# A minibinder against a DUF4352 domain-containing protein

The starting design is a 76-residue minibinder, set against a DUF4352 domain-containing protein from an Acidimicrobiia bacterium.

Target: MFRLRRSQASVLLVVVMAACVGGCSDPGNDVTFAVSAGSCTHDGQSDIKRRPNVGIINESDREVGIKLWVVPAGTTAADVEDGDYDGIQPTGIAFADPFDQSGSGLGVSLERGNRIMIECFYADVPSIEGTLSRAFFDVPLD

Starting binder: GRVELIIRYDKEEKLYIVEREGDPSSYKEKHFFRYLVHLLPDFNAELIFDIVNSFFAAGKDVLLILEDGEVILKPA

Predicted complex (target, then binder):
């Protein structure tokens, strides 16, 4: 079995080996959300890959998270009202502690052409009370 | 719809490993509890967390199924 964390630590050669040159086995985040005092923003990209790594840089004193849903094609922020997704399980969720950062794969496998909504939220309150922003992305057709 | 998770615990790293449709995600304990709260808002996250840990104490991984408004927890 090959696990990224373990191979970087215990492979005899880490092998990392193996395979990689520069930046090896250290996948950068595909999108990063920055949280400060009541605000959550990202770098303005509109595409996301099928198995995204999502980063959170949390410069607030509260625990934050992101939630990901697949939404209908063409959905925009104007189409989504508060509460619309309260009863729909998100496809992926990730968290960051106060004054810390995180980066992880969300455990999701998206399809080409999917449209994705990512909500950024304060995680220490009920989900409907903590939403900071909504961002939309498309998985390229290739 | 139906949600199906396989949950296991990595004692060495102290991480909860959640597999949904292939790729795993991992959470330290505090974040795994938050994950249950935010994934399953209509259910008692503390109870589910305790049940999950009781399976780990018995040496079992967990299959969690959410379907038709019910959560089922059983050995994976």

The binder lays its first helix across the target's strands. On that helix, His31, Arg34 and His38 surround target Phe95, while Tyr35 and Leu39 rest on target Ile93. From the neighbouring strand, binder Tyr27 also reaches Phe95. Salt bridges line the edges: binder Lys28 and Lys30 with target Asp97, binder Arg34 with target Glu63, and binder Asp23 with target Arg51.

All structures and effects of changes here are inferred from computation, not measured. Each variant is compared with its parent, the best design up to that point.

## L39F

If the binder undergoes L39F, its complex with the target is predicted to form more readily. Like leucine, Phe39 lies against target Gln89, Pro90 and Ile93, and its backbone hydrogen-bonds to Gln89. The pose shifts: binder Asp23 gains a hydrogen bond to target Ser109, while binder Val3 and Arg20 leave target Gln89 and Thr91, respectively. The ring may cover the patch better, but the contacts don't establish that. This variant becomes the parent.

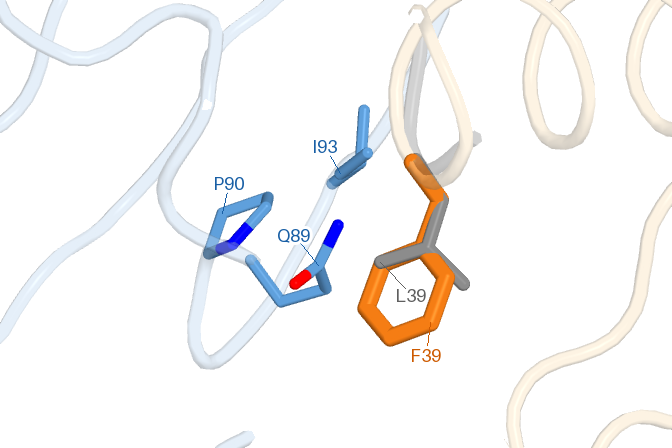
L39F beside Gln89, Pro90 and Ile93, with the old side chain gray, the new one orange and target residues blue. Only one of the repeated predictions is pictured each time, with dashes for its possible hydrogen bonds; the text follows the consensus of the predictions, so the two can differ.

## H31Y and F39P

Introduced into the parent, H31Y and F39P produce a large predicted loss in binding. Tyr31 keeps histidine's contacts with target Phe95 and Asp97 and adds Glu63. Pro39 gives up target Pro90, Ile93 and the hydrogen bond to Gln89, and binder Arg34 loses its packing as the pose moves. Proline lacks a backbone NH and tends to distort helices, so it is the natural suspect, though neither change is tested alone. Both are dropped.

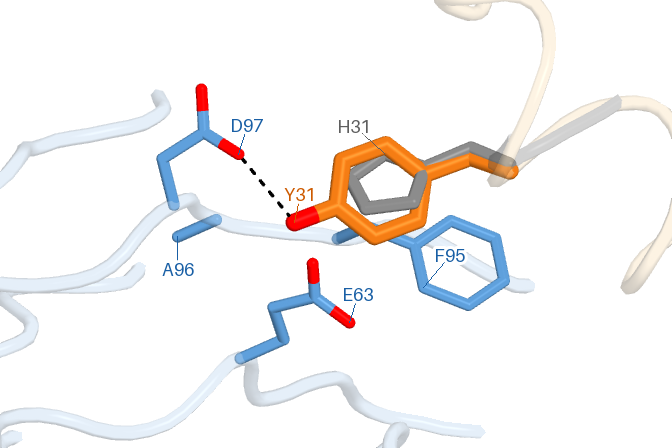
H31Y near target Glu63, Phe95 and Asp97, with the old binder laid onto the new pose.

## D23N and R34L

With D23N and R34L, binding rises, according to the model. Asn23 trades the hydrogen bond to target Ser109 for packing on Gly107. Leu34 gives up arginine's salt bridge to target Glu63 and its contact with Asp124, but still packs on Glu63 and Phe95. Binder His31 now hydrogen-bonds to Glu63.

Leucine plausibly suits the aromatic surface of Phe95, while the histidine gives the acid a polar partner. The credit can't be divided between the changes, and both go into the new parent.

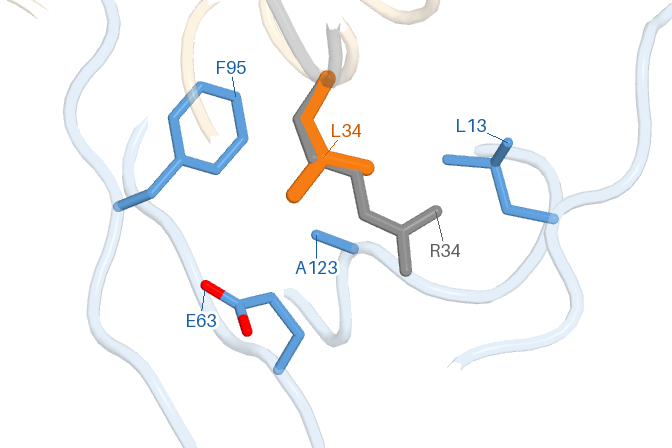
R34L among target Leu13, Glu63, Phe95 and Ala123, with the old binder laid onto the new pose.

## E29R and E46R

Introduce E29R and E46R and what you get is a steep decline in predicted binding. Neither position has a steady target contact before or after, yet binder His38 loses its packing and backbone hydrogen bond with target Ala123. Reversing charges on the binder's helices could disturb how they sit, but direct contacts don't explain the result. The parent stays.

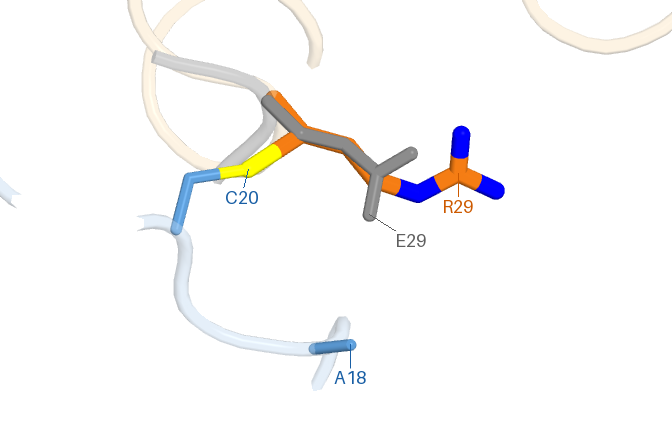
E29R, shown with target Ala18 and Cys20.

## L34Q

L34Q appears strongly detrimental to predicted binding. Gln34 still touches target Phe95 but no longer packs on Glu63. One helical turn away, binder His38 loses target Lys67 and Ala123, hydrogen bond included. Both leucine and the earlier arginine lie against Glu63 as well as Phe95, so spanning the two may help seat this end of the helix. Leu34 is kept.

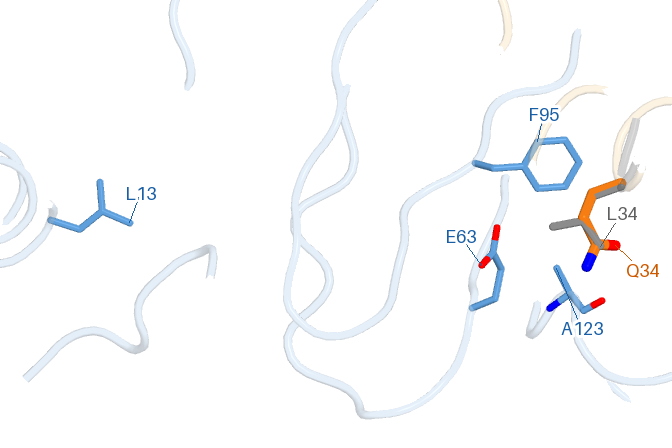
L34Q among target Leu13, Glu63, Phe95 and Ala123.

## E46R and L47E

The variant with E46R and L47E probably binds about as well as the parent. Position 46 again has no steady contact. In the parent, Leu47 on the second helix packs on target Leu4, and glutamate gives that up. Since E46R is tolerated here, suspicion for the earlier drop leans toward E29R or that particular combination. Neither change is adopted.

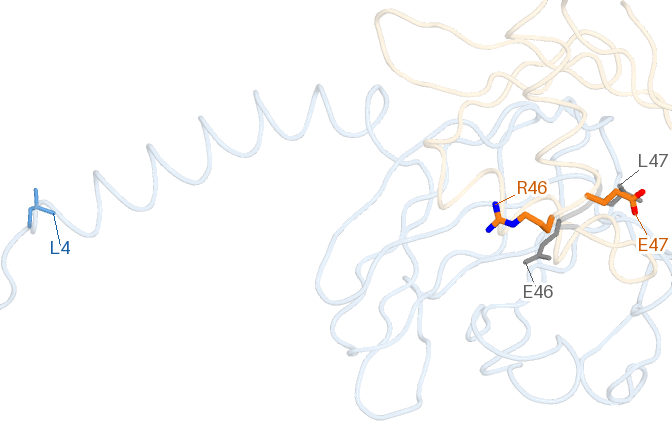
L47E and E46R, shown with target Leu4.

## L47E

If the binder undergoes L47E alone, the complex is expected to form about as readily. The contact with target Leu4 disappears again, and the pose shifts. In the parent, binder Phe43 and Ile48 also cover Leu4, which may make Leu47 dispensable. With nothing gained, the parent stands.

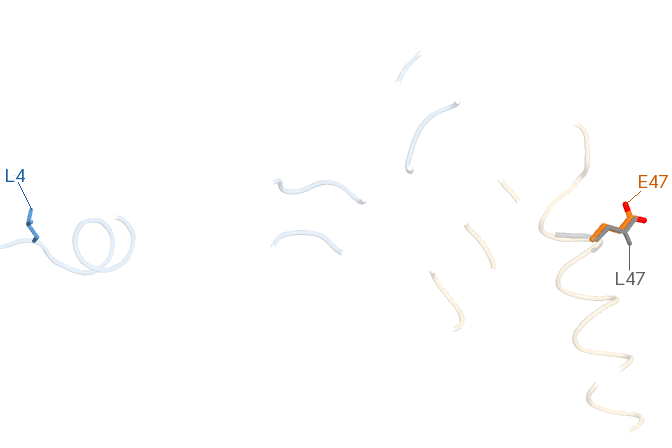
L47E beside target Leu4.

## N23L and L34A

Together, N23L and L34A produce a large loss in modelled binding. Leu23 extends its packing from target Gly107 to Arg51, Val108 and Ser109, while Ala34 keeps Phe95 but loses Glu63. Binder Arg20 moves its hydrogen bond from the backbone of target Pro90 to that of Thr91, binder Pro41 meets target Gly87, and binder His38 comes away from target Ala123.

The resemblance to L34Q points toward position 34, without clearing N23L. The added contacts don't rescue the pair, and it is discarded.

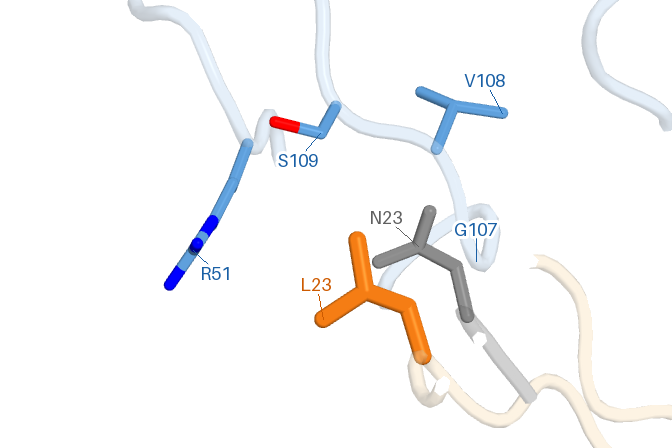
N23L near target Arg51, Gly107, Val108 and Ser109.

## K28L

With K28L, computed binding drops. Lys28 forms a salt bridge from a binder loop to target Asp97, whereas leucine only grazes target Ser104. A new hydrogen bond from binder Ser25 to the backbone of target Gly107 evidently doesn't compensate. The likely cost is the lost charge pairing, so lysine stays.

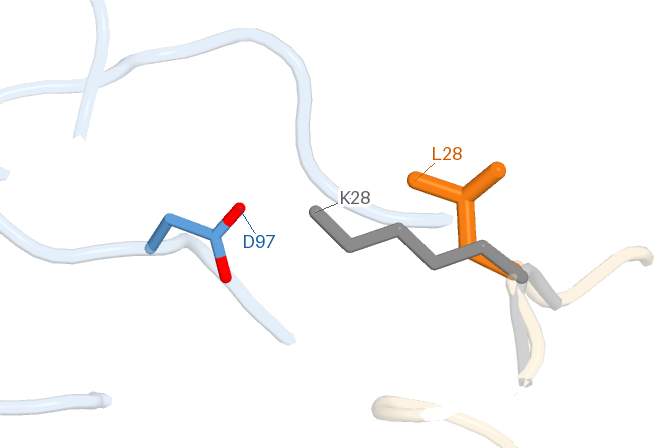
K28L beside target Asp97.

## R20A and H31M

Introduce R20A and H31M and you get a sharp decline in predicted binding, with no dependable pose left. In the parent, Arg20 hydrogen-bonds to the backbone of target Pro90, and His31 bonds to target Glu63 and Asp97 while resting on Phe95. Neither new side chain can donate such bonds. That may explain the result, but the blame can't be apportioned. Both are rejected.

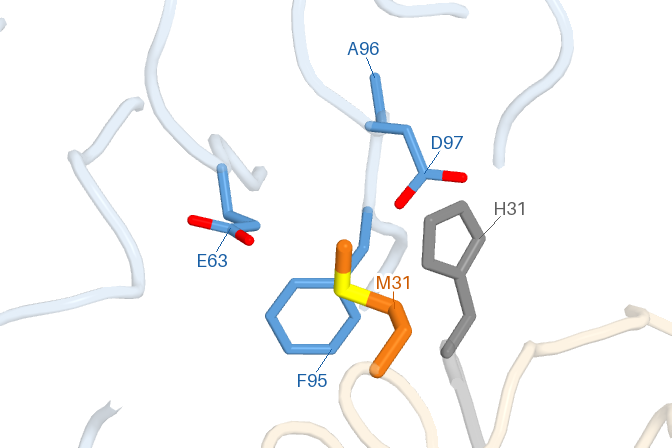
H31M near target Glu63, Phe95 and Asp97.

## D42Q and I72E

D42Q with I72E appears very detrimental to binding in the model, which can no longer place the binder reliably. Both sites face the target's N-terminal segment. Asp42 makes a salt bridge with target Arg6 and a backbone hydrogen bond with Ser7, and Ile72 packs on target Met1 and Arg3. Glutamine removes the charge, while glutamate replaces a hydrophobic, strand-favoring residue. Either could matter, and neither is kept.

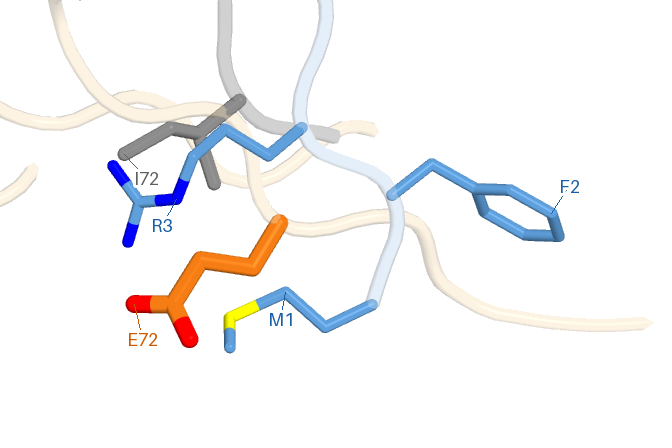
I72E near target Met1, Phe2 and Arg3, with the variant laid onto the parent's pose.

## F39L

The F39L variant probably binds the target about equally well. Leucine keeps the same contacts with target Gln89, Pro90 and Ile93, and binder Val3 returns to Gln89. This undoes the first change at no apparent cost, so phenylalanine's advantage seems to depend on the surrounding sequence, which now includes Asn23 and Leu34. The parent keeps Phe39.

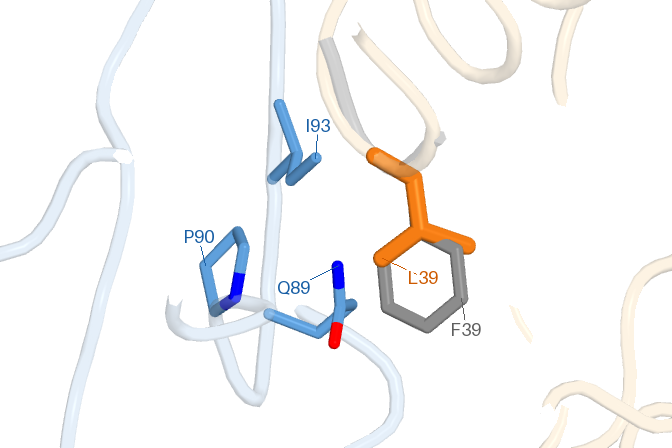
F39L beside target Gln89, Pro90 and Ile93.

## F39T

If the binder undergoes F39T, the complex is predicted to form just about as readily. Thr39 holds on to target Pro90 and Ile93 but lets go of Gln89, which gains a hydrogen bond from binder Tyr35 and packing from binder Val3. Binder Tyr27, His38 and Leu66 lose packing on target Phe95, Lys67 and Gln89, respectively. A modest side chain seems sufficient here when its neighbours adjust. The parent is unchanged.

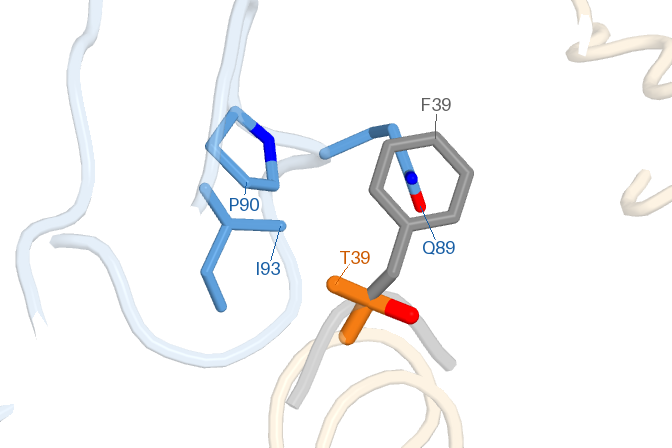
F39T beside target Gln89, Pro90 and Ile93.

## Y27H

Introduced into the parent, Y27H produces a predicted loss in binding. Tyr27 packs on target Phe95 and hydrogen-bonds to the backbone of Ile93. Histidine does neither and only brushes Ile93. The smaller, more polar ring may fit this hydrophobic surface poorly, though this variant can't separate packing from hydrogen bonding. Tyr27 stays.

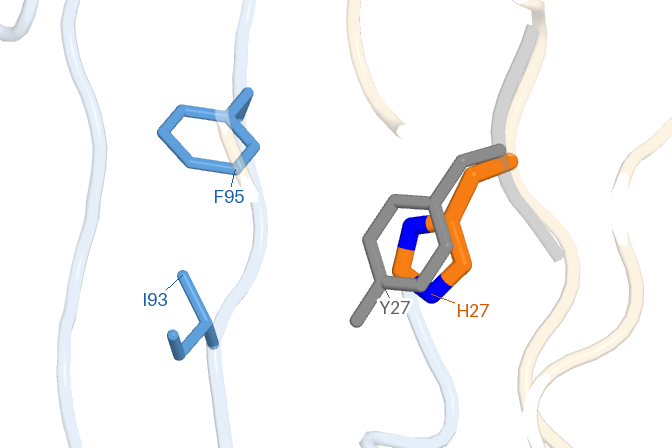
Y27H beside target Ile93 and Phe95.

## L73A

With L73A, binding falls steeply in the model. Leu73, on the binder's last strand, makes a backbone-to-backbone hydrogen bond with target Phe2. Ala73 has no steady contact, the pose shifts, and binder His38 loses target Lys67. Alanine has the same backbone groups, so the effect is presumably indirect: leucine's bulk may hold the strand where it can pair. The change is dropped.

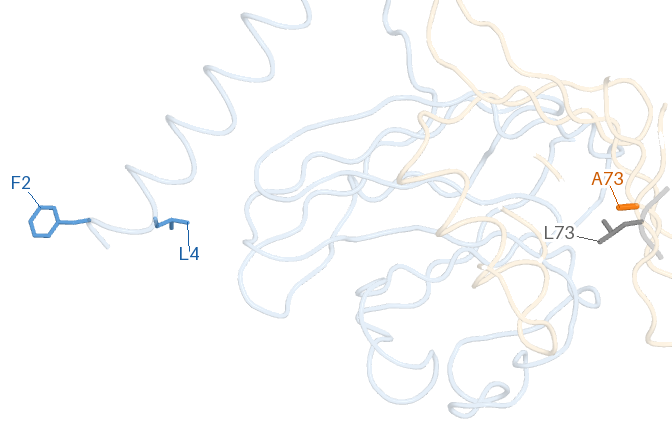
L73A near target Phe2 and Leu4.

## L66G

Introduce L66G and the result is a severe decline in expected binding, with no trustworthy pose. Leu66 packs on target Gln89, but the F39T variant loses that contact without a predicted penalty. More likely, glycine removes side-chain support and loosens the binder's fourth strand, weakening the fold behind the interface. Leu66 is retained.

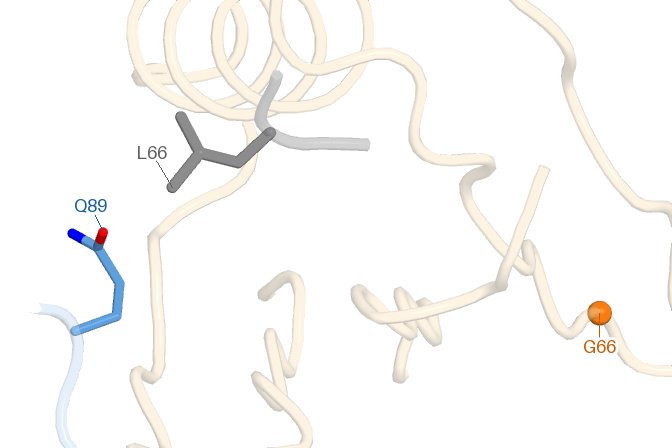
L66G beside target Gln89, with the variant laid onto the parent's pose.

## Y27F

Y27F appears inconsequential for predicted binding. The pose shifts, and Phe27 loses the hydrogen bond to target Ile93 while still packing on Phe95. Read alongside Y27H, this suggests that a large, mostly hydrophobic ring matters more than the hydroxyl. The parent keeps its tyrosine.

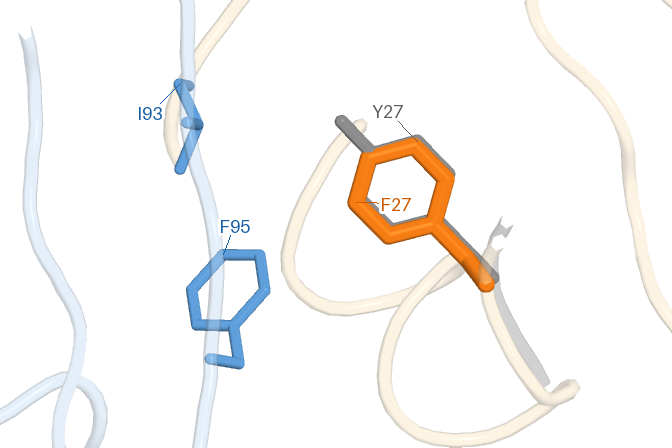
Y27F beside target Ile93 and Phe95.

## S25W and V71D

The variant with S25W and V71D probably binds far worse, and it has no reliable pose. In the parent, Ser25 only skims target Leu106 and Gly107, while Val71 pairs backbone to backbone with target Leu4. Tryptophan might crowd that target loop, and aspartate is a poor strand former that could disrupt the pairing. Their effects can't be separated, and neither is carried forward.

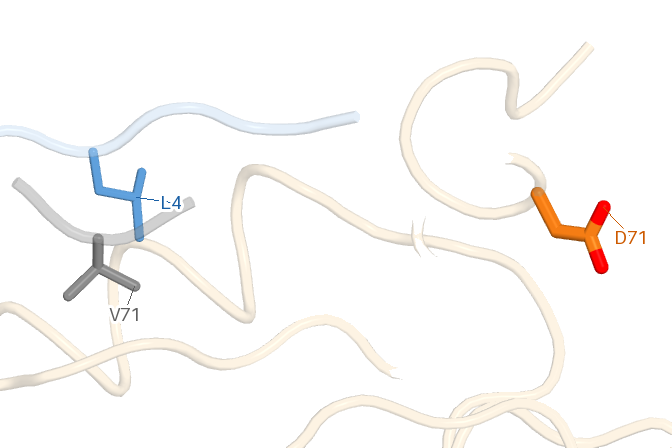
V71D beside target Leu4, with the variant laid onto the parent's pose.

## The best design overall

The best design carries D23N, R34L and L39F. It is predicted to bind far better than the start, with a confidently modelled interface.

Final binder: GRVELIIRYDKEEKLYIVEREGNPSSYKEKHFFLYLVHFLPDFNAELIFDIVNSFFAAGKDVLLILEDGEVILKPA

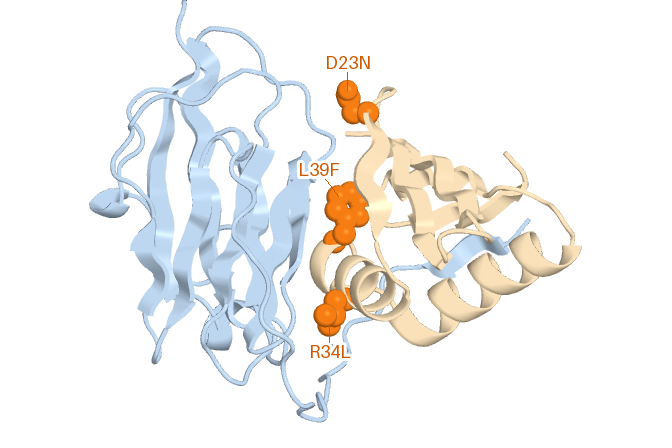
The final complex, with the target pale blue, the binder pale orange and side chains that differ from the start as orange spheres.

## What this target wants from a binder

The predictions favor good coverage of target Ile93 and Phe95. That means tyrosine or phenylalanine at binder position 27, and leucine at 34 spanning target Phe95 and Glu63. Position 39 is more forgiving, accepting phenylalanine, leucine or threonine in the final background. Binder His38 looks worth preserving, since several of the largest predicted losses coincide with its separation from target Ala123.

Around that patch, the predictions favor polar partners: binder Lys28 for target Asp97 and, less certainly, binder His31 for target Glu63 and Asp97, and binder Arg20 for the backbone of target Pro90. Binder Asn23 lies against target Gly107, but its own contribution is unknown.

The other modelled anchor is the target's N-terminal segment. It pairs with the binder's backbone at Gly69, Val71 and Leu73, rests its Phe2 and Leu4 on hydrophobic binder residues, and offers arginines to binder Asp42 and Glu70. The predictions favor keeping hydrophobic bulk in the supporting strands, particularly binder Leu66 and Leu73.

On the binder, they argue against histidine at 27, leucine at 28, glutamine at 34, glycine at 66 and alanine at 73. Proline at 39, alanine at 34, arginine at 29 and acids at 71 or 72 also deserve caution, although each is seen only alongside another change.